Side chain swaps in a minibinder against an Enterorhabdus cell wall-binding protein

The target is a cell wall-binding protein from an Enterorhabdus species: MQTGWLVWGGGWFYLADTYGQGIGFGDPQYGTMRTGWQFIKHAANMTDWYYFAGGGSGRMQTGWLADGNRTYYLADEAVGSSFNSIDYGTMLHGLHKIGAYDYCFYIKGTDHDLEGRFLDGEMIRDTSWLSVFQDGKHICYGRADANGRVTLIGFDEEDPDMGPRE

The starting design is a 65-residue minibinder: MKFKSRREKLEFKAEFVAPMISSYKQLIRKFSREEGPNSPRVQRHRKELRYRQRVYRRLQAKLAA

Here is the predicted structure of the unmutated complex.
């Protein structure tokens, strides 16, 4: 019985297994093709969200993903991932340049300024001010337009004019 | 960003900080209702609001000088 990650027809598929999702041999879900959003361990201490096409497909999606009124990005070549990279197809967080523009994807648990406004990994949009994070670190402020395109603002909390937090 | 003067730079920062104050007031109202006025999240938001208000007052004082 095939389980885990499978390449077929130039795409990735995931069949539920113990390593990735804690689904063992005796579980009815063991070896089932996953669809929709799936939280999968893909390396030691690395568990991320993926999206698999429904309608009997199960094909892992990459690039821009619309889910209702929310927008996400699943790592692909446009953000420096490649088909066999461990991060390929994983949901983005923080600042990324995609094509001509910068975008910010919400980081639940880190970005406290926008709590309750966006879901984890959701593209921040229509926001007159936001904290910009890269590699888990606040690097500056920004503005996001209605399409999620970010203008970086060249000061942060360390700016002398901001004063001490106390 | 390029600014013509120190004053223009300070004005920009004050105008950028102003919506942060409004946003934190809204967050405090929302989460006080949902989690109670003394929840850790609401206390964190109040601390952020006070800081942003001090920042704004500091910037306005610099502009007045």
């Amino acid at each position: 019985m095939q389980t885990g990650w499978l390449v077929w027809g130039g795409g990735w598929f995931y069949l539920a297994d113990t390593y990735g999702q804690g689904i063992g041999f005796g579980d009815p879900q063991y070896g089932t093709m996953r669809t929709g959003w799936q939280f999968i361990k893909h390396a030691a201490n690395m568990t991320d969200w993926y999206y698999f096409a429904g309608g009997g497909s199960g094909r892992m999606q990459t690039g821009w993903l619309a889910d209702g009124n929310r927008t996400y990005y699943l790592a692909d070549e446009a953000v420096g991932s490649s088909f066999n990279s461990i991060d390929y197809g994983t949901m983005l967080h923080g600042l990324h340049k995609i094509g001509a523009y910068d975008y910010c994807f919400y980081i639940k648990g880190t970005d406290h300024d926008l709590e309750g406004r966006f879901l984890d990994g959701e593209m921040i949009r229509d926001t007159s001010w936001l904290s910009v994070f890269q590699d888990g670190k606040h690097i500056c402020y920004g503005r996001a337009d209605a399409n999620g395109r970010v203008t970086l603002i060249g000061f942060d909390e360390e700016d002398p004019d901001m004063g001490p937090r106390e | 960003m390029k600014f013509k003067s120190r004053r223009e730079k300070l004005e920009f920062k004050a105008e950028f900080v102003a919506p942060m104050i409004s946003s934190y007031k809204q967050l405090i109202r929302k989460f006080s209702r949902e989690e109670g006025p003394n929840s850790p999240r609401v206390q964190r938001h109040r601390k952020e609001l006070r800081y942003r208000q001090r920042v704004y007052r500091r910037l306005q004082a610099k502009l007045a000088a």

The site combines a largely hydrophobic strand surface (target Y141, I153 and F155) with loops carrying W129, M162 and many acidic residues. The binder's first helix lies across the strands and W129, while its second runs along the loops around E115 and D161. Throughout, residues numbered above 100 are the target's, and the rest are the binder's.

All structures and outcomes here are computed rather than measured. Each mutant is built on, and compared with, the best design so far, called the working design.

1. Q: Which direction does predicted binding move with K9R, S23D and H45Y? A: Upward. On helix 1, R9 makes a salt bridge to D161 where lysine had no steady partner. S23 simply rested against W129, whereas D23 hydrogen-bonds to it and pairs with R117. On helix 2, Y45 replaces histidine's hydrogen bond to E115 with one to that residue's backbone. All three swaps carry forward, with the credit undivided.

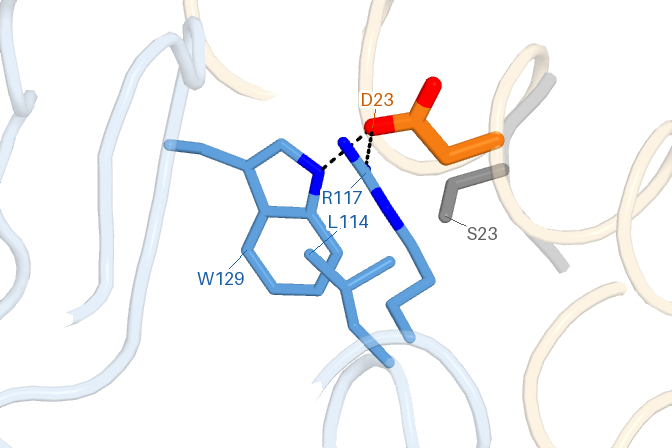
S23D beside target L114, R117 and W129, with the old side chain gray, the new one orange and target residues blue. These views use one predicted model apiece and draw its polar contacts as dashes; the text counts only contacts that most of the models share.

2. Q: In what direction, if any, would R9K, M20Q and Q26L move predicted binding? A: Downward. K9 gives up the D161 bridge, and Q20 keeps methionine's contact with W129 but loses Y141. Position 26 has no lasting contact either way. A polar amide may suit this aromatic patch poorly, though that swap is not isolated.

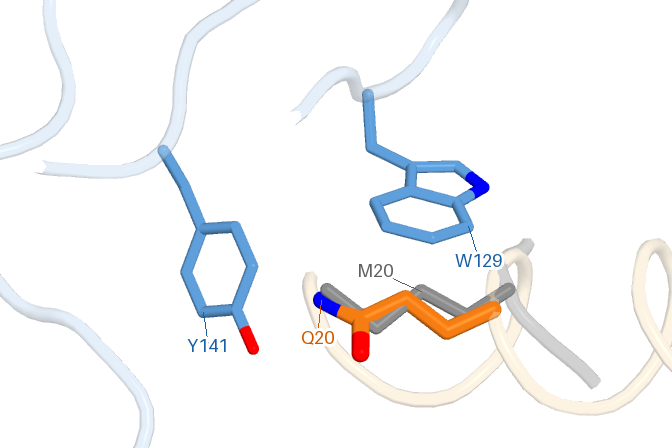
M20Q beside target W129 and Y141.

3. Q: Does F16H improve predicted binding? A: No, it makes it far worse. On helix 1, F16 nestles among W129, Y141, R143, I153 and F155. With histidine, the binder cannot be placed reliably. The smaller, more polar ring is probably a poor match for so greasy a surface.

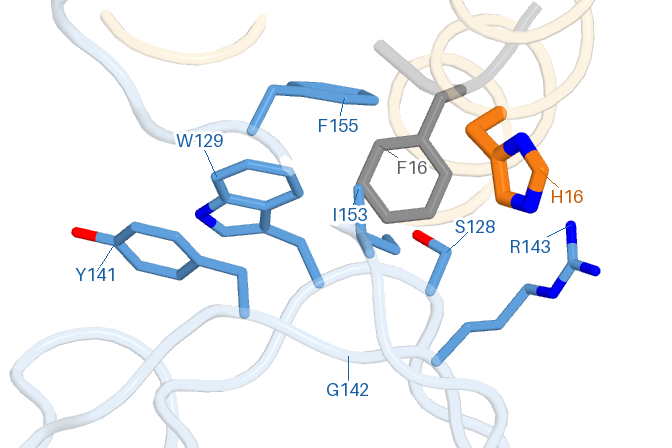
F16H among target S128, W129, Y141, G142, R143, I153 and F155.

4. Q: Can the R44F mutant out-bind the working design in the model? A: Yes, it can. This helix 2 position trades a salt bridge with E115 for contact with H112. Laying a ring against histidine may be worth more than a charge pair that competes with water. F44 is kept.

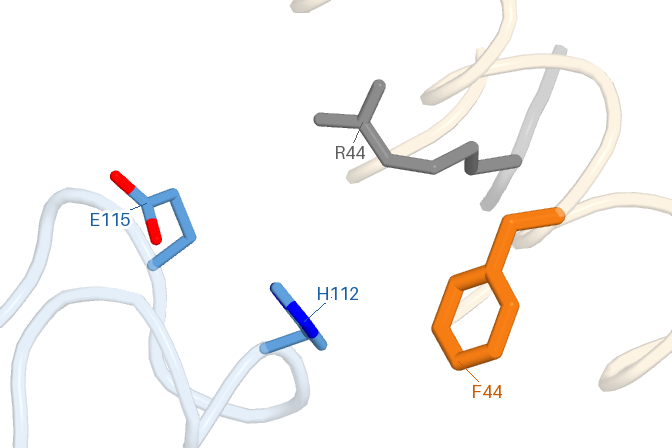
R44F beside target H112 and E115.

5. Q: Is the mutant with Y51L and L59F predicted to be a weaker or stronger partner? A: Stronger, it appears. On helix 2, Y51 lay against P164 and R165 and hydrogen-bonded to the G163 backbone; L51 rests on D161 instead. Position 59 moves from D161 to D159. Binder K13 also gains a bridge to D156, and M20 and R52 reach M162, suggesting a better fit along this loop. Both swaps join the working design.

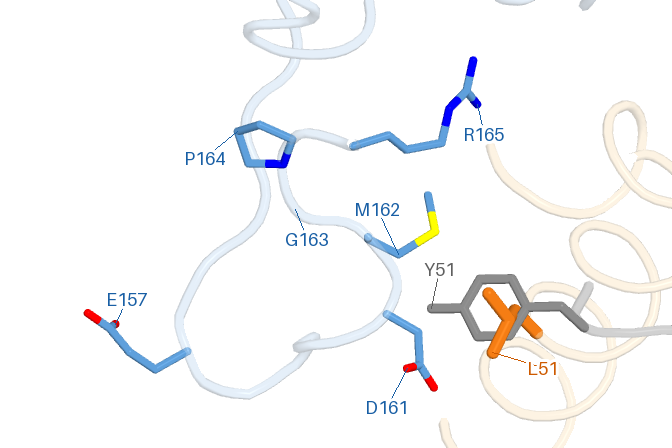
Y51L beside target E157, D161, M162, G163, P164 and R165.

6. Q: Which direction does modelled binding move with Y24K and K62H? A: Sharply downward. Y24 on helix 1 hydrogen-bonds to D113 and presses against both D113 and W129. Lysine offers only a salt bridge to D113, and the binder shifts. K62 merely grazed E158 and H62 has no steady partner, so losing the tyrosine is the likelier cause.

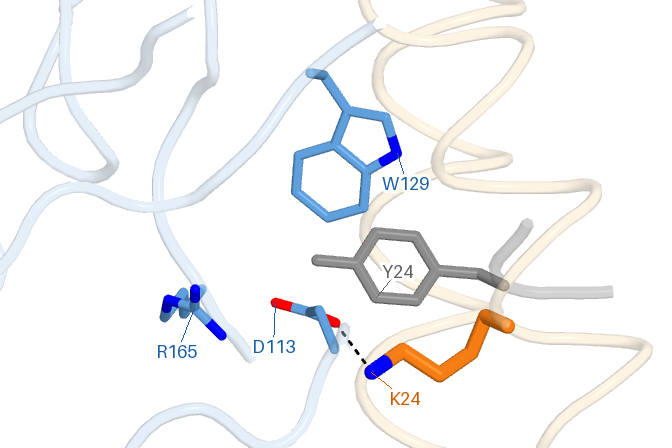
Y24K beside target D113, W129 and R165.

7. Q: In what direction, if any, would R54M move predicted binding? A: Far downward. R54 on helix 2 forms a salt bridge with D161, and with methionine no dependable complex emerges. Methionine is also long and flexible, which points to arginine's charged tip as the useful part.

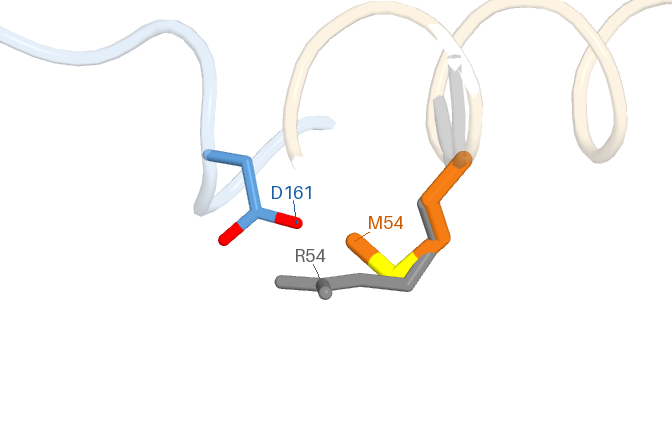
R54M overlaid on the earlier pose, beside target D161.

8. Q: Do L51W and F59L improve predicted binding? A: No, they make it worse. W51 leaves D161 for E157, M162, R165 and a hydrogen bond to the P164 backbone. L59 loses D159 and only brushes D161. The binder shifts, and the K13–D156 and E15–R143 bridges disappear, so the tryptophan's gains may come at a cost elsewhere.

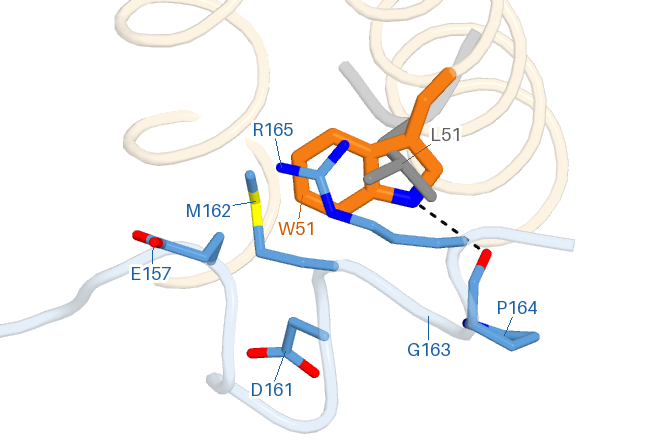
L51W beside target E157, D161, M162, G163, P164 and R165.

9. Q: Can the mutant with R52K and F59L out-bind the working design in the model? A: No, it falls far short. Despite lying near the like-charged R165, R52 on helix 2 hydrogen-bonds to Y141 and the D161 backbone and leans on M162. K52 pairs with E157 instead, L59 moves from D159 to D161, and the binder shifts. Lysine probably cannot reproduce the bonding of arginine's broad head, although F59L may contribute.

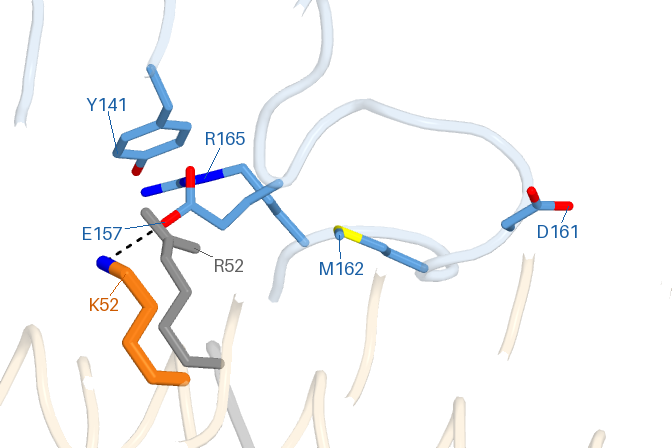
R52K beside target Y141, E157, D161, M162 and R165.

10. Q: Is the D23S mutant predicted to be a weaker or stronger partner? A: Much weaker, it appears. The swap removes the carboxylate that hydrogen-bonds to W129, and the binder's placement becomes uncertain. The starting design docked with serine here, so the contacts do not fully explain so large a drop.

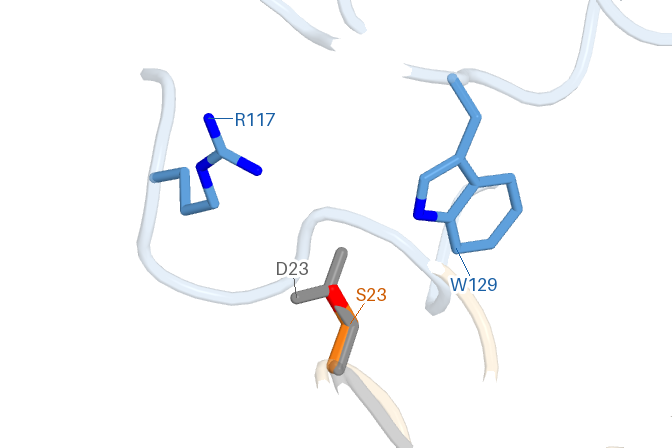
D23S overlaid on the earlier pose, beside target R117 and W129.

11. Q: Which direction does predicted binding move with D23K? A: Steeply downward. No convincing arrangement of the complex remains. Unlike aspartate, lysine cannot accept a hydrogen bond from the W129 ring, and its charge may repel nearby R117.

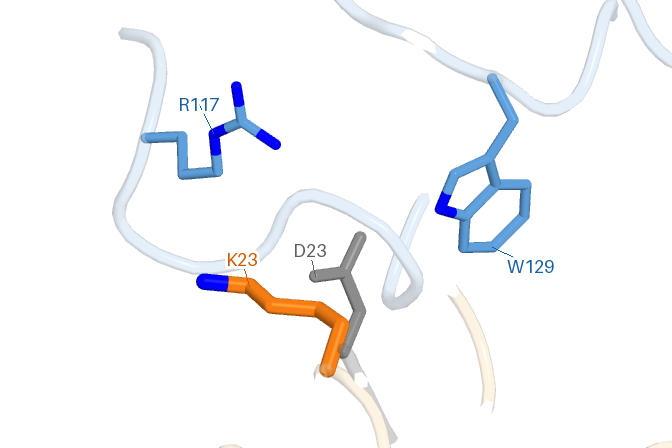
D23K overlaid on the earlier pose, beside target R117 and W129.

12. Q: In what direction, if any, would F16L and E48R move computed binding? A: Far downward. Leucine takes the aromatic ring off the strand surface, while E48R on helix 2 puts a positive charge where glutamate paired with R165. Either could explain why the model no longer docks the binder with confidence.

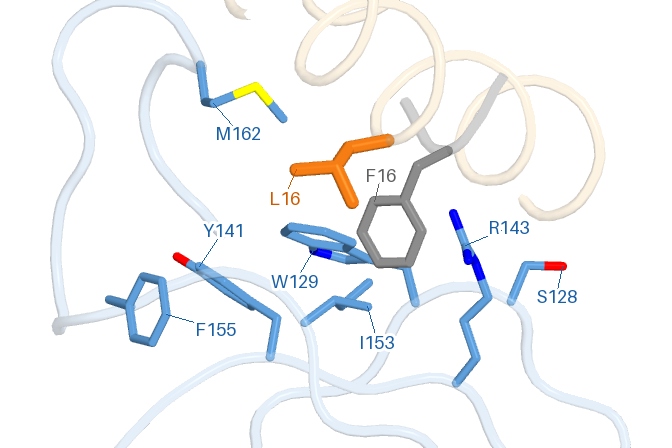
F16L among target S128, W129, Y141, R143, I153, F155 and M162.

13. Q: Do R6Y, F16L and D23W improve predicted binding? A: No, they make it far worse. Helix 1 loses the arginine that bridges to E158, the ring that covers the strands and the aspartate that bonds to W129. No trustworthy placement results, and the blame cannot be divided.

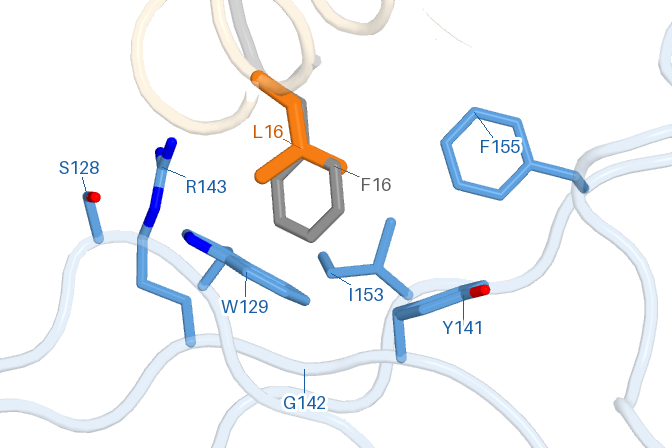
F16L overlaid on the earlier pose, among target S128, W129, Y141, G142, R143, I153 and F155.

14. Q: Can the D23N mutant out-bind the working design in the model? A: No, it falls far short. Asparagine is aspartate's size and could in principle accept the W129 hydrogen bond, yet the binder finds no reliable seat. The negative charge itself seems to matter, perhaps by strengthening that bond or attracting R117.

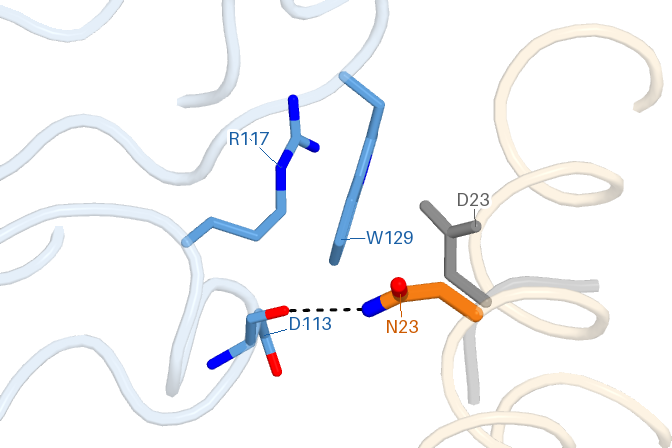
D23N beside target D113, R117 and W129.

15. Q: Is the mutant with R9L, R54L and F59M predicted to be a weaker or stronger partner? A: Much weaker, it appears. In the working design, R9 bridges to E158 and R54 to D161; neither leucine keeps a steady contact. M59 leaves D159 for D161 and M162. Stripping positive charge from beside this acidic loop is a plausible cause, consistent with R54M.

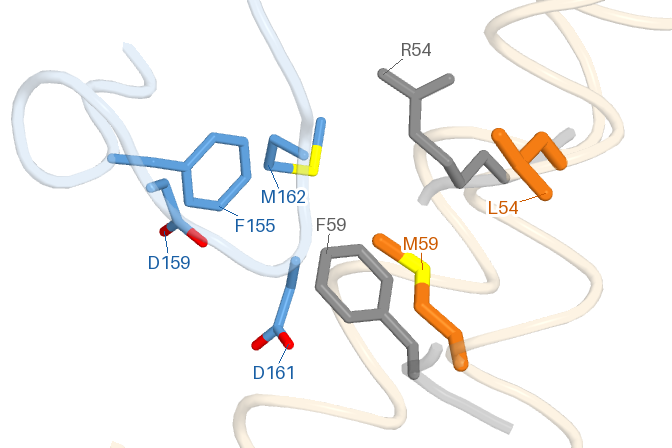
F59M and R54L beside target F155, D159, D161 and M162.

16. Q: Which direction does predicted binding move with Y24W? A: Sharply downward. The complex can no longer be modelled with confidence. Tryptophan lacks the hydroxyl that tyrosine can offer D113, and it may be too bulky beside W129. Being aromatic seems not to be enough here.

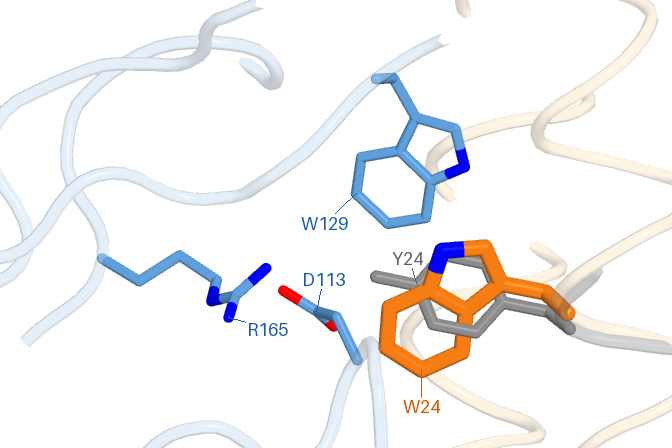
Y24W overlaid on the earlier pose, beside target D113, W129 and R165.

17. Q: In what direction, if any, would R6Q, F12N and D23M move predicted binding? A: Far downward. These helix 1 swaps replace partners of E158, I153 and W129, respectively, and leave the docking unresolved. The single swaps at 23 suggest that losing aspartate could suffice, so little can be concluded about 6 or 12.

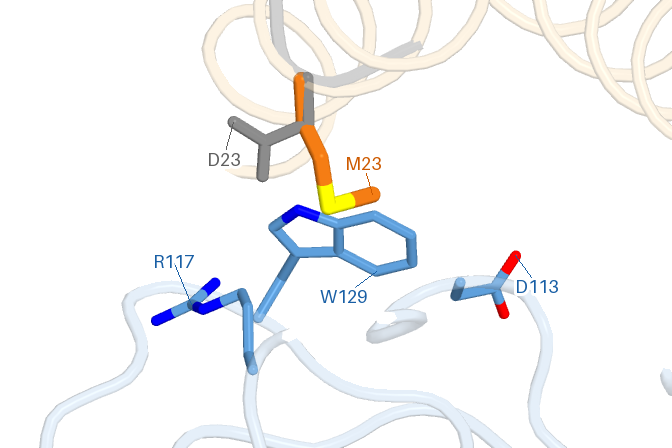
D23M overlaid on the earlier pose, beside target D113, R117 and W129.

18. Q: Does D23Q improve predicted binding? A: No, it makes it far worse. A longer, neutral amide replaces the carboxylate that bonds to W129, and the binder has no well-defined position. As with asparagine, polarity apparently cannot stand in for charge.

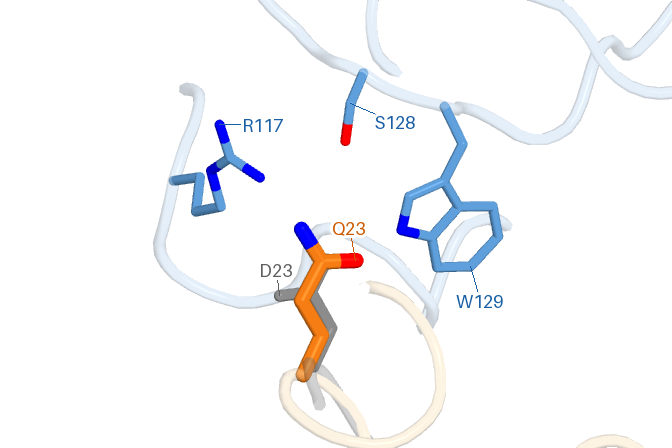
D23Q overlaid on the earlier pose, beside target R117, S128 and W129.

19. Q: Can the L51Y mutant out-bind the working design in the model? A: No, it falls short. Tyrosine leaves D161 to touch M162, P164 and R165 and hydrogen-bond to the G163 backbone. Meanwhile K13 loses its D156 bridge and its packing against D159, and F16 loses G142. This lone swap favors leucine in its own right, perhaps because a large ring changes how the loop meets helix 1.

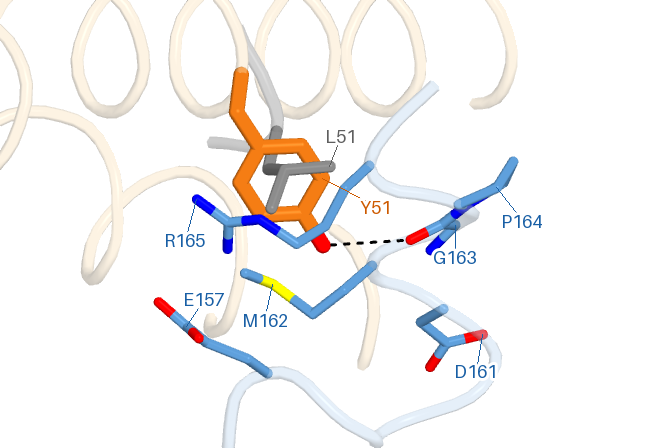
L51Y beside target E157, D161, M162, G163, P164 and R165.

The best design overall is mutant 5, which carries K9R, S23D, R44F, H45Y, Y51L and L59F. It has a confidently modelled interface and is predicted to bind far better than the start.

Its sequence is: MKFKSRRERLEFKAEFVAPMISDYKQLIRKFSREEGPNSPRVQFYRKELRLRQRVYRRFQAKLAA

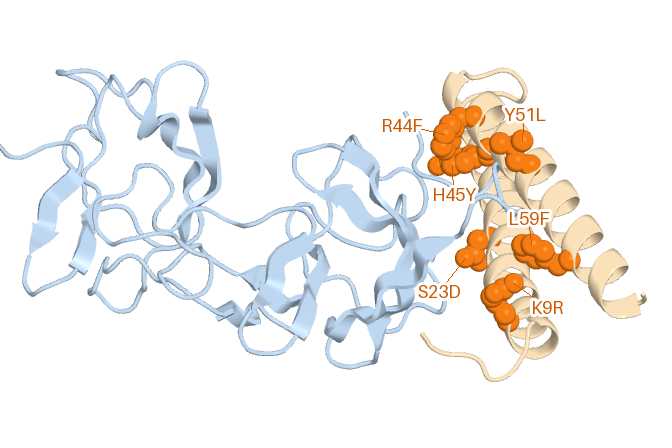
The final complex, with the target pale blue, the binder pale orange and side chains that differ from the start as orange spheres.

On helix 1, the predictions favor phenylalanine at 16 over the hydrophobic strands, aspartate at 23 beside W129, and tyrosine at 24 against D113 and W129. Methionine at 20 probably supports this patch. On helix 2, they favor phenylalanine at 44 against H112, and a compact leucine at 51 and arginine at 54 beside D161.

Positive side chains at 6, 9 and 13 complement the acidic loop from D156 to D161, R52 links that loop to Y141, and E48 pairs with R165. These, like Y45 and F59, are never swapped alone, so their individual worth is less certain.

The predictions argue against histidine at 16, neutral or positive residues at 23, tryptophan at 24, large rings at 51 and losing the charge at 54. Even look-alike swaps can be costly here, and extra contacts at one position may not repay those lost elsewhere.